# Filling a Greasy Groove Ringed by Charge: A Nanobody Against an ApeI-like Dehydratase Domain

The target is the ApeI dehydratase-like domain-containing protein from *Pseudoalteromonas luteoviolacea*. Its binding site poses a mixed chemical problem. A helix offers the nonpolar side chains of Val46, Val47, Leu49 and Val53, but Asp50 sits among them. A neighboring strand adds Val67, Met68 and Val70, with the acidic Glu69 in between. Around these lie loops carrying Glu4, His36, Pro44 and His66. A binder has to cover greasy surface without leaving the charged and polar groups poorly matched.

The binder is a nanobody, numbered sequentially along the chain shown rather than by an antibody scheme. Structures and effects alike are computed, not measured: each effect reflects how a structure prediction model scores the interface.

Target sequence: MNKEIKIPESQVVTENQQEVVLQLSITADVMYFQGHFPNAPVLPGVVLLDWAVQFAQRYFPFFSAHVMEVQALKFQKVIHPNSQVILNLNKSGDNKVVFRYHSCEGLHGAGRLLF

Starting nanobody: QVQLVESGGGLVQAGGSLRLSCAASGNISILMIVGWYRQTPGSQRELVATIVYDNLNSAGNTNYVDSVKGRFTISGDNAKNTVYLQMSSLKPEDTAVYYCNLHGLSAGKPIFGDYWGQGTQVTVSS

Predicted structure:
């Protein structure tokens, strides 16, 4: 029985050539919440980066399969299990995607991917 | 570019133990996910365990699939740029080629990489 959940369920809110907005359902059974925690599991920041890369590659497929650079990487409010989080992916120029994760709690993470 | 070299596979009797090593040729950064995967012929590669490094947990946060919890332990030695999978209480169904994967920001550079090793065979006889 396959029980690993590596990437959250997503619903497309907006999709066009310049912008993708996804509503993410980040459930407690996402595997990155397990392991040793001091009573309050939180999503690691590198996982937000990994997810942003995967979603950007999916929704902007004419870019290279490789991210050449990550700029302006920022992690702020942590994400707890069972959270609803909006991911914005905005095309910037010919080879850039700006990503932002936010919710009613505020900004969770942001950065710029150069393809 | 990071190269990954797995070692430690081999033939072992059911109930036995093996320790797999994944040595990286470059410096491992604190923003990466390192995982062990396994694959049998005709099947997709499946996750076994991960260790996740980020700014808030430089010692690594470990995650396991249910089928290996309590039997396998993933760990890292940052001084040696090496991640280990200690496998105990091995069963014939653990027989597979085991692959190491590293993805994230490598070596303190702002470049996102996704790297795989060549694999090491683990065979568990009944």

## 1. What do His103Arg + Leu105Phe + Pro110Lys do along CDR3?

In the starting design, the binder's His103 rests against the target's Asp50, and Leu105 covers Leu49 and Val70. Pro110 touches Glu69 and shares a backbone-to-backbone hydrogen bond with Val70. The three changes bring in two positive charges and an aromatic ring.

Predicted affinity is higher, and the mutant becomes the running best with all three changes. Arg103 now forms a salt bridge with Asp50, Phe105 extends its contacts to Leu73, and Lys110 keeps both of Pro110's interactions. A likely reason is the pairing of opposite charges at Asp50, though the three changes are not separated here.

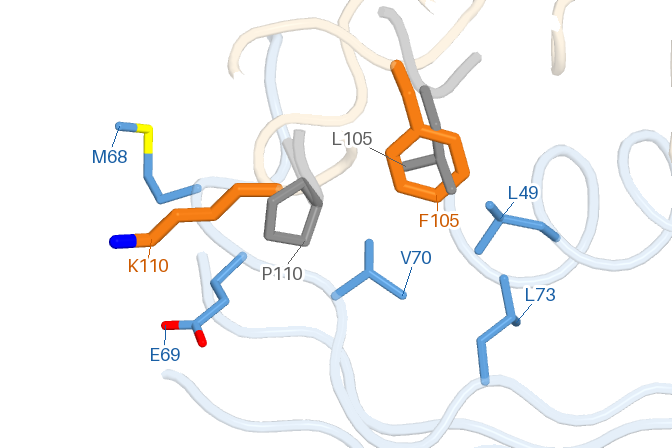
Leu105Phe and Pro110Lys near target residues Leu49, Met68, Glu69, Val70 and Leu73, with the old side chains in gray, the new ones in orange and the target's residues in blue. These views use one predicted model apiece and draw its polar contacts as dashes; the discussion ignores those that don't recur across predictions.

## 2. Can Val52Lys + Phe105Tyr + Tyr115His be accommodated together?

Val52, in CDR2, lies against the target's Tyr32 and Pro44. In CDR3, Phe105 covers Leu49, Val70 and Leu73, while Tyr115 rests on His66. Each change makes its position more polar or charged.

Predicted affinity is much lower, so the running best stays as it was. The model gives no reliable placement for this mutant, which leaves no new contacts to interpret. Putting a charged Lys where a nonpolar Val sat may be part of the trouble, but the blame cannot be divided among the three.

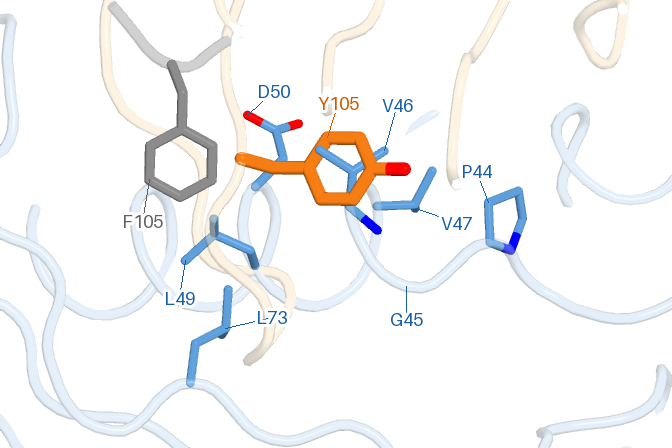
Phe105Tyr, with the mutant laid onto the earlier design's pose, near target residues Pro44, Gly45, Val46, Val47, Leu49, Asp50 and Leu73.

## 3. Does one extra carbon matter in Asp54Glu + Asp114Asn?

Asp54, in CDR2, touches the target's Pro44, and its side chain hydrogen-bonds to the backbone of Gly45. Asp114, in CDR3, uses its own backbone to hydrogen-bond with His66. One change lengthens an acid; the other replaces an acid with its neutral amide.

Predicted affinity is higher, and both changes are carried forward. Glu54 keeps the earlier contacts and adds packing and a hydrogen bond to His36. Asn114 keeps the same backbone bond. The longer reach of Glu54 is a plausible source of the gain, although Asp114Asn has not been tested apart from it.

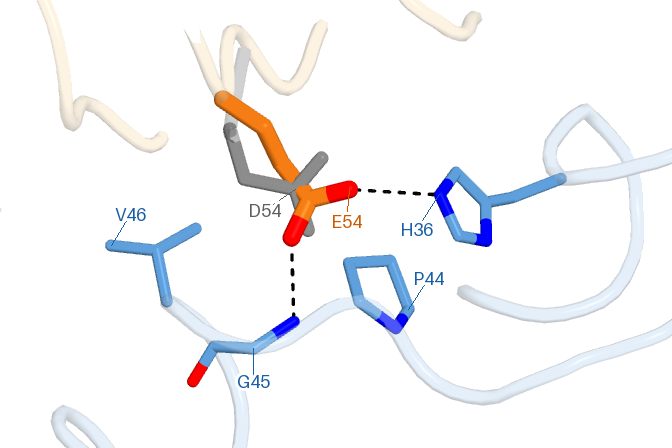
Asp54Glu near target residues His36, Pro44, Gly45 and Val46.

## 4. What follows from Val52Ile + Phe112Tyr, a methylene and a hydroxyl?

Val52 still lies against Tyr32 and Pro44. Phe112, in CDR3, covers the target's Leu49, Asp50 and Val53 and pairs backbone to backbone with Val67. The mutant enlarges the first side chain slightly and gives the second a polar group.

Predicted affinity is lower, and neither change is kept. Tyr112 holds Phe112's contacts and gains a hydrogen bond to Asp50, but Ile52 no longer reaches Pro44. Nearby, Ile33 loses Val46 and Val47, and Glu54 loses its bond to Gly45. The new hydrogen bond apparently does not make up for these losses.

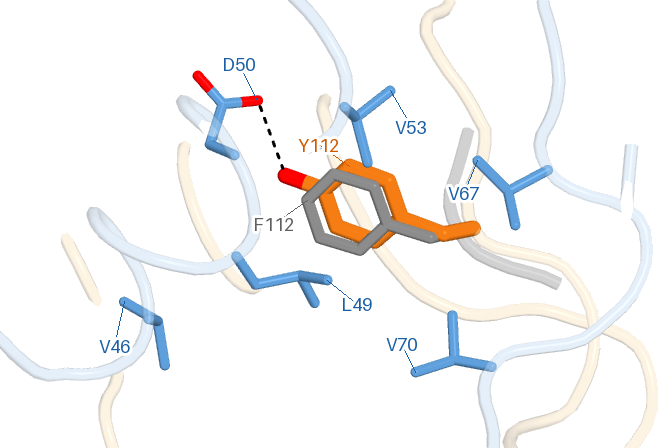
Phe112Tyr near target residues Val46, Leu49, Asp50, Val53, Val67 and Val70.

## 5. What if the charge at position 54 is reversed with Glu54Arg?

In the running best, Glu54 touches His36 and Pro44, hydrogen-bonds to His36, and bonds through its side chain to the backbone of Gly45. The change replaces this acid with a longer, positively charged residue.

Predicted affinity is much lower, and Glu54 stays. Arg54 still touches Pro44 but swaps its other bonds for one to the backbone of Val42. Neighboring Asn61 and Thr62 lose their hydrogen bonds to Gly35. A positive side chain is probably a poorer partner for His36 than a negative one.

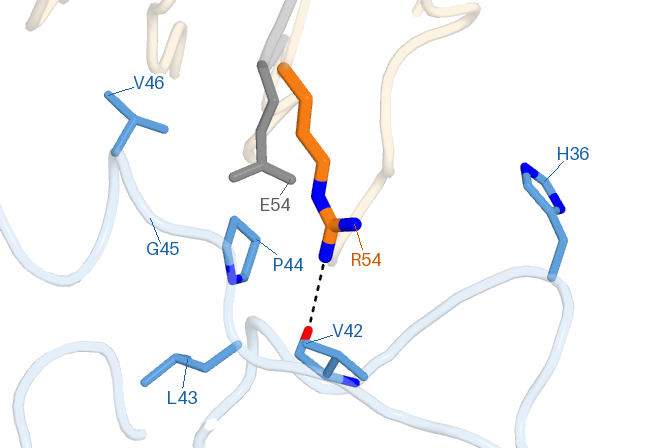
Glu54Arg near target residues His36, Val42, Leu43, Pro44, Gly45 and Val46.

## 6. Is there room for a large ring in Ile33Trp?

Ile33, in CDR1, sits against the target's Val46, Val47 and Asp50. Trp is also largely nonpolar, but far bulkier.

Predicted affinity is much lower, and Ile33 remains in the running best. The model finds no dependable arrangement for the mutant, so its contacts cannot be read. Excess size is the simplest inference, since the greasy character is largely preserved.

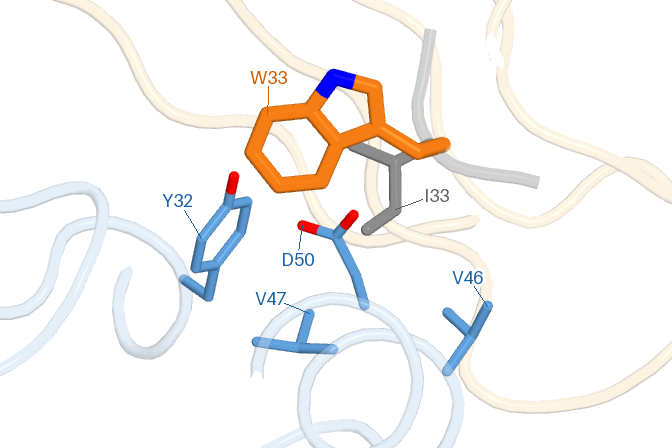
Ile33Trp, with the mutant laid onto the earlier design's pose, near target residues Tyr32, Val46, Val47 and Asp50.

## 7. How much rests on the ring that Phe112Thr removes?

Phe112 covers Leu49, Asp50 and Val53 and makes its backbone pair with Val67. Thr is small and carries a hydroxyl.

Predicted affinity is lower, and Phe112 is retained. Thr112 makes only slight contact with His66 and Val67. Phe105 shifts toward Val46 and Asp50 and away from Val70, while Lys110 loses its backbone bond to Val70. The small side chain likely leaves the nonpolar patch poorly covered.

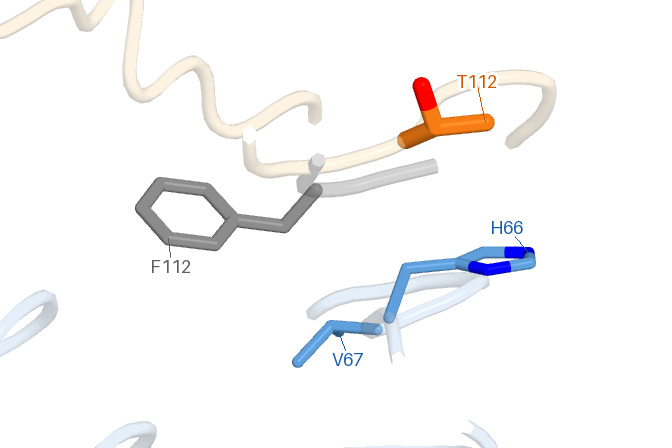
Phe112Thr, with the old binder laid onto the new pose, near target residues His66 and Val67.

## 8. Can Ile33Leu + Lys110Phe preserve the fit?

Ile33 touches Val46, Val47 and Asp50. Lys110 pairs backbone to backbone with Val70, close to the acidic Glu69. The mutant combines a same-sized nonpolar swap in CDR1 with the loss of a positive charge in CDR3.

Predicted affinity is lower, and both original residues stay. Leu33 gains Tyr32 but gives up Val46. Phe110 lies against Glu69 and keeps the backbone pair. Losing a positive charge beside Glu69 may contribute, but the two changes cannot be disentangled.

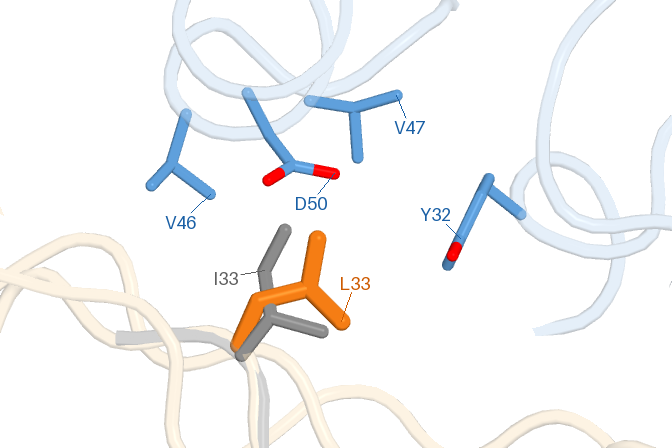
Ile33Leu near target residues Tyr32, Val46, Val47 and Asp50.

## 9. Does Tyr115Gln keep hold of His66?

Tyr115, near the end of CDR3, rests its ring on the target's His66. Gln is polar and has no ring.

Predicted affinity is lower, so Tyr115 stays in place. Gln115 has no lasting contact with the target. Nearby, Ile111 loses Met68 and Asn114 loses its backbone bond to His66, while Glu54 gains a bond to the backbone of Val46. The missing aromatic surface is the likely cause.

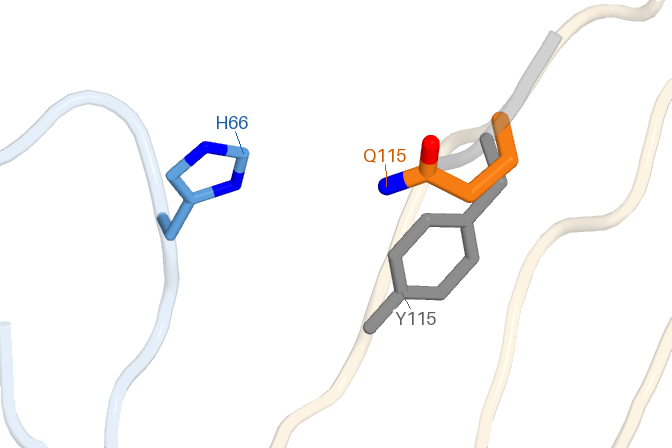
Tyr115Gln near target residue His66.

## 10. Would a polar ring serve in Ile33His?

Ile33 still occupies its place against Val46, Val47 and Asp50. His could in principle interact with the acid, but it is more polar than Ile.

Predicted affinity is much lower, and the change is dropped. Again the model settles on no reliable placement, so there are no contacts to compare. The polar ring may suit the two valines poorly.

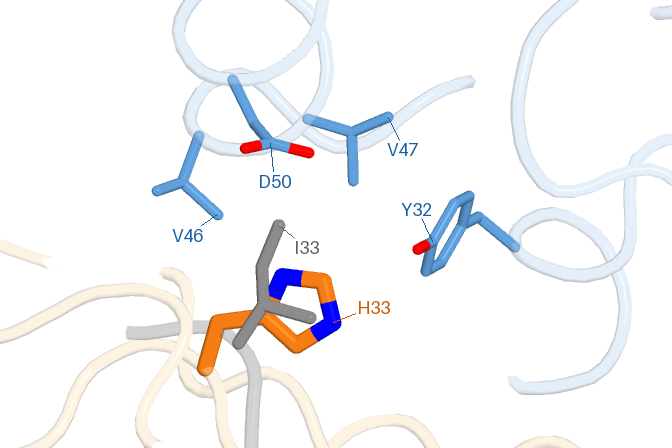
Ile33His, with the mutant laid onto the earlier design's pose, near target residues Tyr32, Val46, Val47 and Asp50.

## 11. How does CDR3 respond to Phe112His + Asn114Tyr?

Phe112 covers Leu49, Asp50 and Val53 and pairs with the backbone of Val67. Asn114 contributes a backbone bond to His66. The mutant puts a polar ring at the first position and a large aromatic side chain at the second.

Predicted affinity is much lower, and neither change is adopted. His112 now touches only Met68. Tyr114 gains a hydrogen bond to Asp50 but loses the one to His66. Contacts from Phe105, Lys110 and Ile111 to the strand also disappear. His112 probably covers the nonpolar patch less well than Phe did, though Asn114Tyr may share the blame.

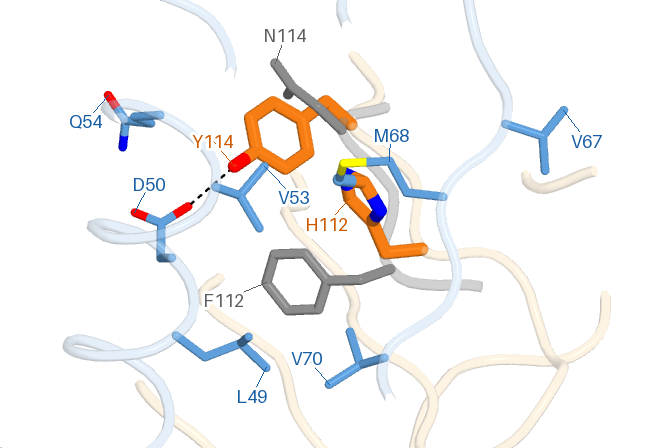
Phe112His and Asn114Tyr near target residues Leu49, Asp50, Val53, Gln54, Val67, Met68 and Val70.

## 12. What does a larger aromatic surface do in Phe112Trp?

Phe112 has the same contacts as before: Leu49, Asp50, Val53 and the backbone of Val67. Trp stays aromatic while adding size.

Predicted affinity is higher, and Trp112 enters the running best. It keeps every contact of Phe112 and adds packing against Val46 and Val67. Elsewhere, Arg45 now touches Glu4 and Arg103 touches Ile5. As the only change in this mutant, it supports the inference that a broader ring covers this greasy patch better.

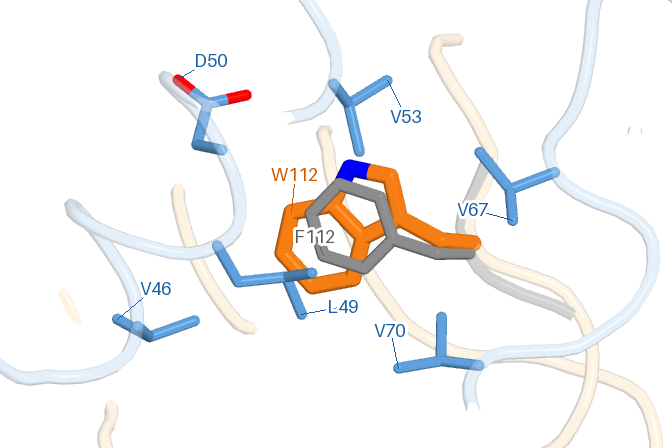
Phe112Trp near target residues Val46, Leu49, Asp50, Val53, Val67 and Val70.

## 13. Can Trp112Tyr + Tyr115Glu trade surface for polarity?

Trp112 spans Val46, Leu49, Asp50, Val53 and Val67, and Tyr115 rests on His66. The mutant puts a smaller, more polar ring at the first position and an acid at the second.

Predicted affinity is lower, and the running best is unchanged. Tyr112 hydrogen-bonds to Asp50 but loses Val46 and Val67, including the backbone pair. Glu115 has no steady contact, and Asp66 of the binder now sits near the like-charged Glu4. Reduced nonpolar coverage is a reasonable explanation, with the two changes' shares unknown.

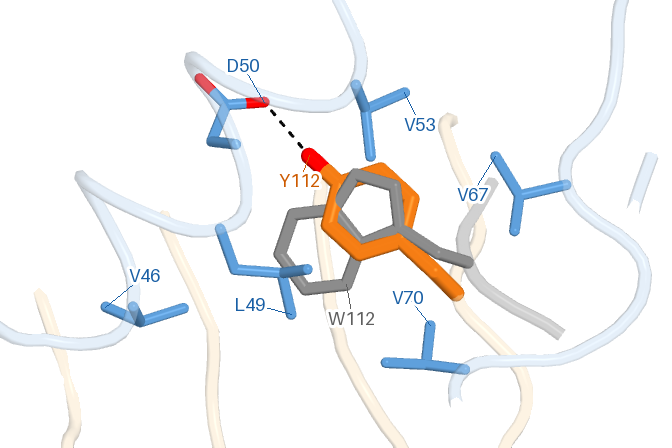
Trp112Tyr near target residues Val46, Leu49, Asp50, Val53, Val67 and Val70.

## 14. Can CDR1 be reshaped by Met32Val + Ile33Phe + Lys110Asn?

Met32 touches Val46, and Ile33 touches Val46, Val47 and Asp50. Lys110 lies along Glu69 and pairs with the backbone of Val70. The mutant trims one CDR1 residue, enlarges the next and removes a charge from CDR3.

Predicted affinity is much lower, and all three changes are discarded. Yet Val32 keeps Val46, and Phe33 keeps its predecessor's contacts while adding Tyr32. Asn110 loses Glu69 but gains a side-chain bond to the backbone of Val70. Tyr37 and Arg45 lose Glu4, and Arg103 loses Ile5. These contacts do not readily explain so large a drop.

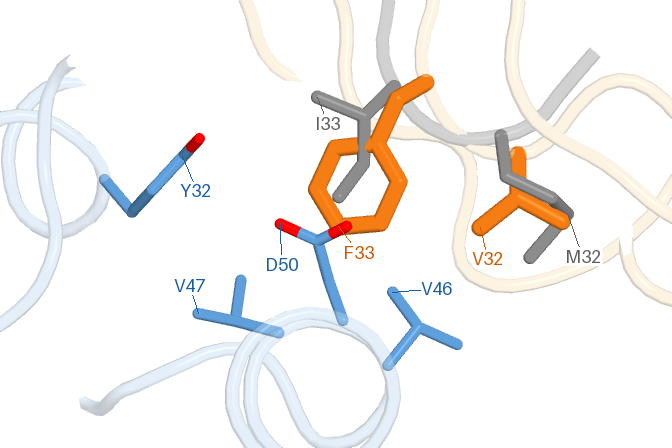
Ile33Phe and Met32Val near target residues Tyr32, Val46, Val47 and Asp50.

## 15. What happens with Ser29Asn + Trp112Tyr?

Ser29, in CDR1, has no steady contact with the target. Trp112 covers Val46, Leu49, Asp50, Val53 and Val67 and makes the backbone pair with Val67.

Predicted affinity is much lower, and neither change is kept. Asn29 also lacks a steady contact. Tyr112 gains a hydrogen bond to Asp50 but loses Val46 and the backbone pair. The smaller ring may cost some coverage, but the contacts do not account for the full size of the drop.

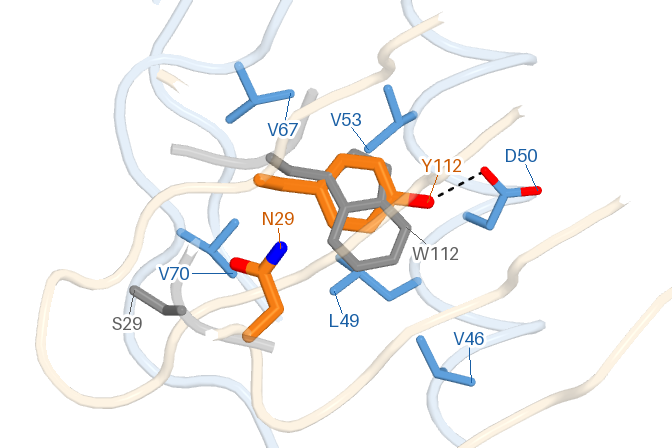
Trp112Tyr and Ser29Asn near target residues Val46, Leu49, Asp50, Val53, Val67 and Val70.

## 16. Are close relatives enough in Ile33Val + Lys110Arg + Tyr115Ile?

Ile33 touches Val46, Val47 and Asp50; Lys110 touches Glu69 and pairs with the backbone of Val70; Tyr115 rests on His66. The first two changes preserve nonpolar character and positive charge, while the third removes a ring.

Predicted affinity is much lower, and the running best stands. Val33 retains only Val46, Arg110 keeps the backbone pair but not Glu69, and Ile115 has no steady contact. Lost side-chain coverage fits the result, but no single change can be held responsible.

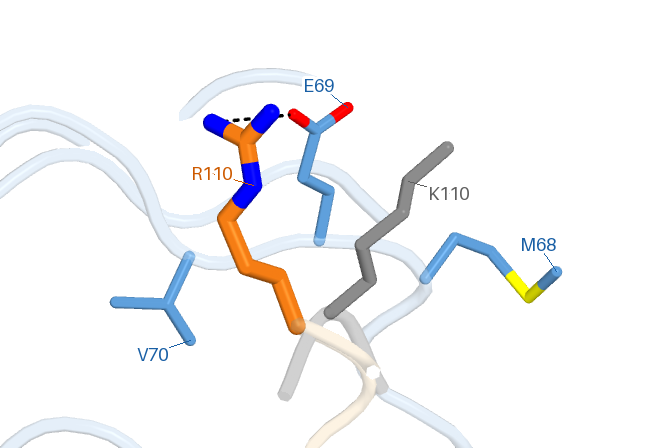
Lys110Arg near target residues Met68, Glu69 and Val70.

## What does this target want from a binder?

The overall best is the mutant formed by Phe112Trp, which also carries His103Arg, Leu105Phe, Pro110Lys, Asp54Glu and Asp114Asn. Its predicted affinity is much higher than that of the starting design.

Final nanobody: QVQLVESGGGLVQAGGSLRLSCAASGNISILMIVGWYRQTPGSQRELVATIVYENLNSAGNTNYVDSVKGRFTISGDNAKNTVYLQMSSLKPEDTAVYYCNLRGFSAGKKIWGNYWGQGTQVTVSS

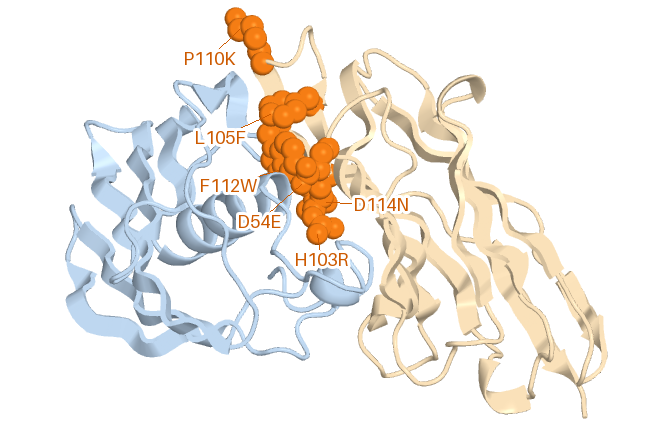
The whole final complex, with the target in pale blue, the binder in pale orange and the side chains that differ from the start shown as orange spheres.

The predictions favor a large, mostly nonpolar aromatic side chain at position 112, against Val46, Leu49, Val53 and Val67. Trp does better than Phe, and Thr does worse. Tyr and His also fare poorly, but only alongside other changes. At position 33, they favor keeping Ile: Trp and His are each strongly unfavorable alone, while Leu, Phe and Val appear only in losing combinations.

At position 54, the favored side chain is an acid long enough to reach His36 while holding the backbone of Gly45; Arg is to be avoided. Position 115 favors Tyr against His66, since Gln alone lowers predicted affinity and the other replacements fail in company.

Other lessons are less certain. Arg103 beside Asp50, Phe105 against Leu49 and Val70, and Lys110 beside Glu69 arrive together, so their separate worth is unknown. Val52 and Asn114 are also best left alone on present evidence, though their replacements were only tried in combinations. Overall, the predictions favor broad nonpolar coverage of the helix and strand, with charges placed where the target offers a partner. A new hydrogen bond to Asp50 does not, in these mutants, make up for what is lost around it.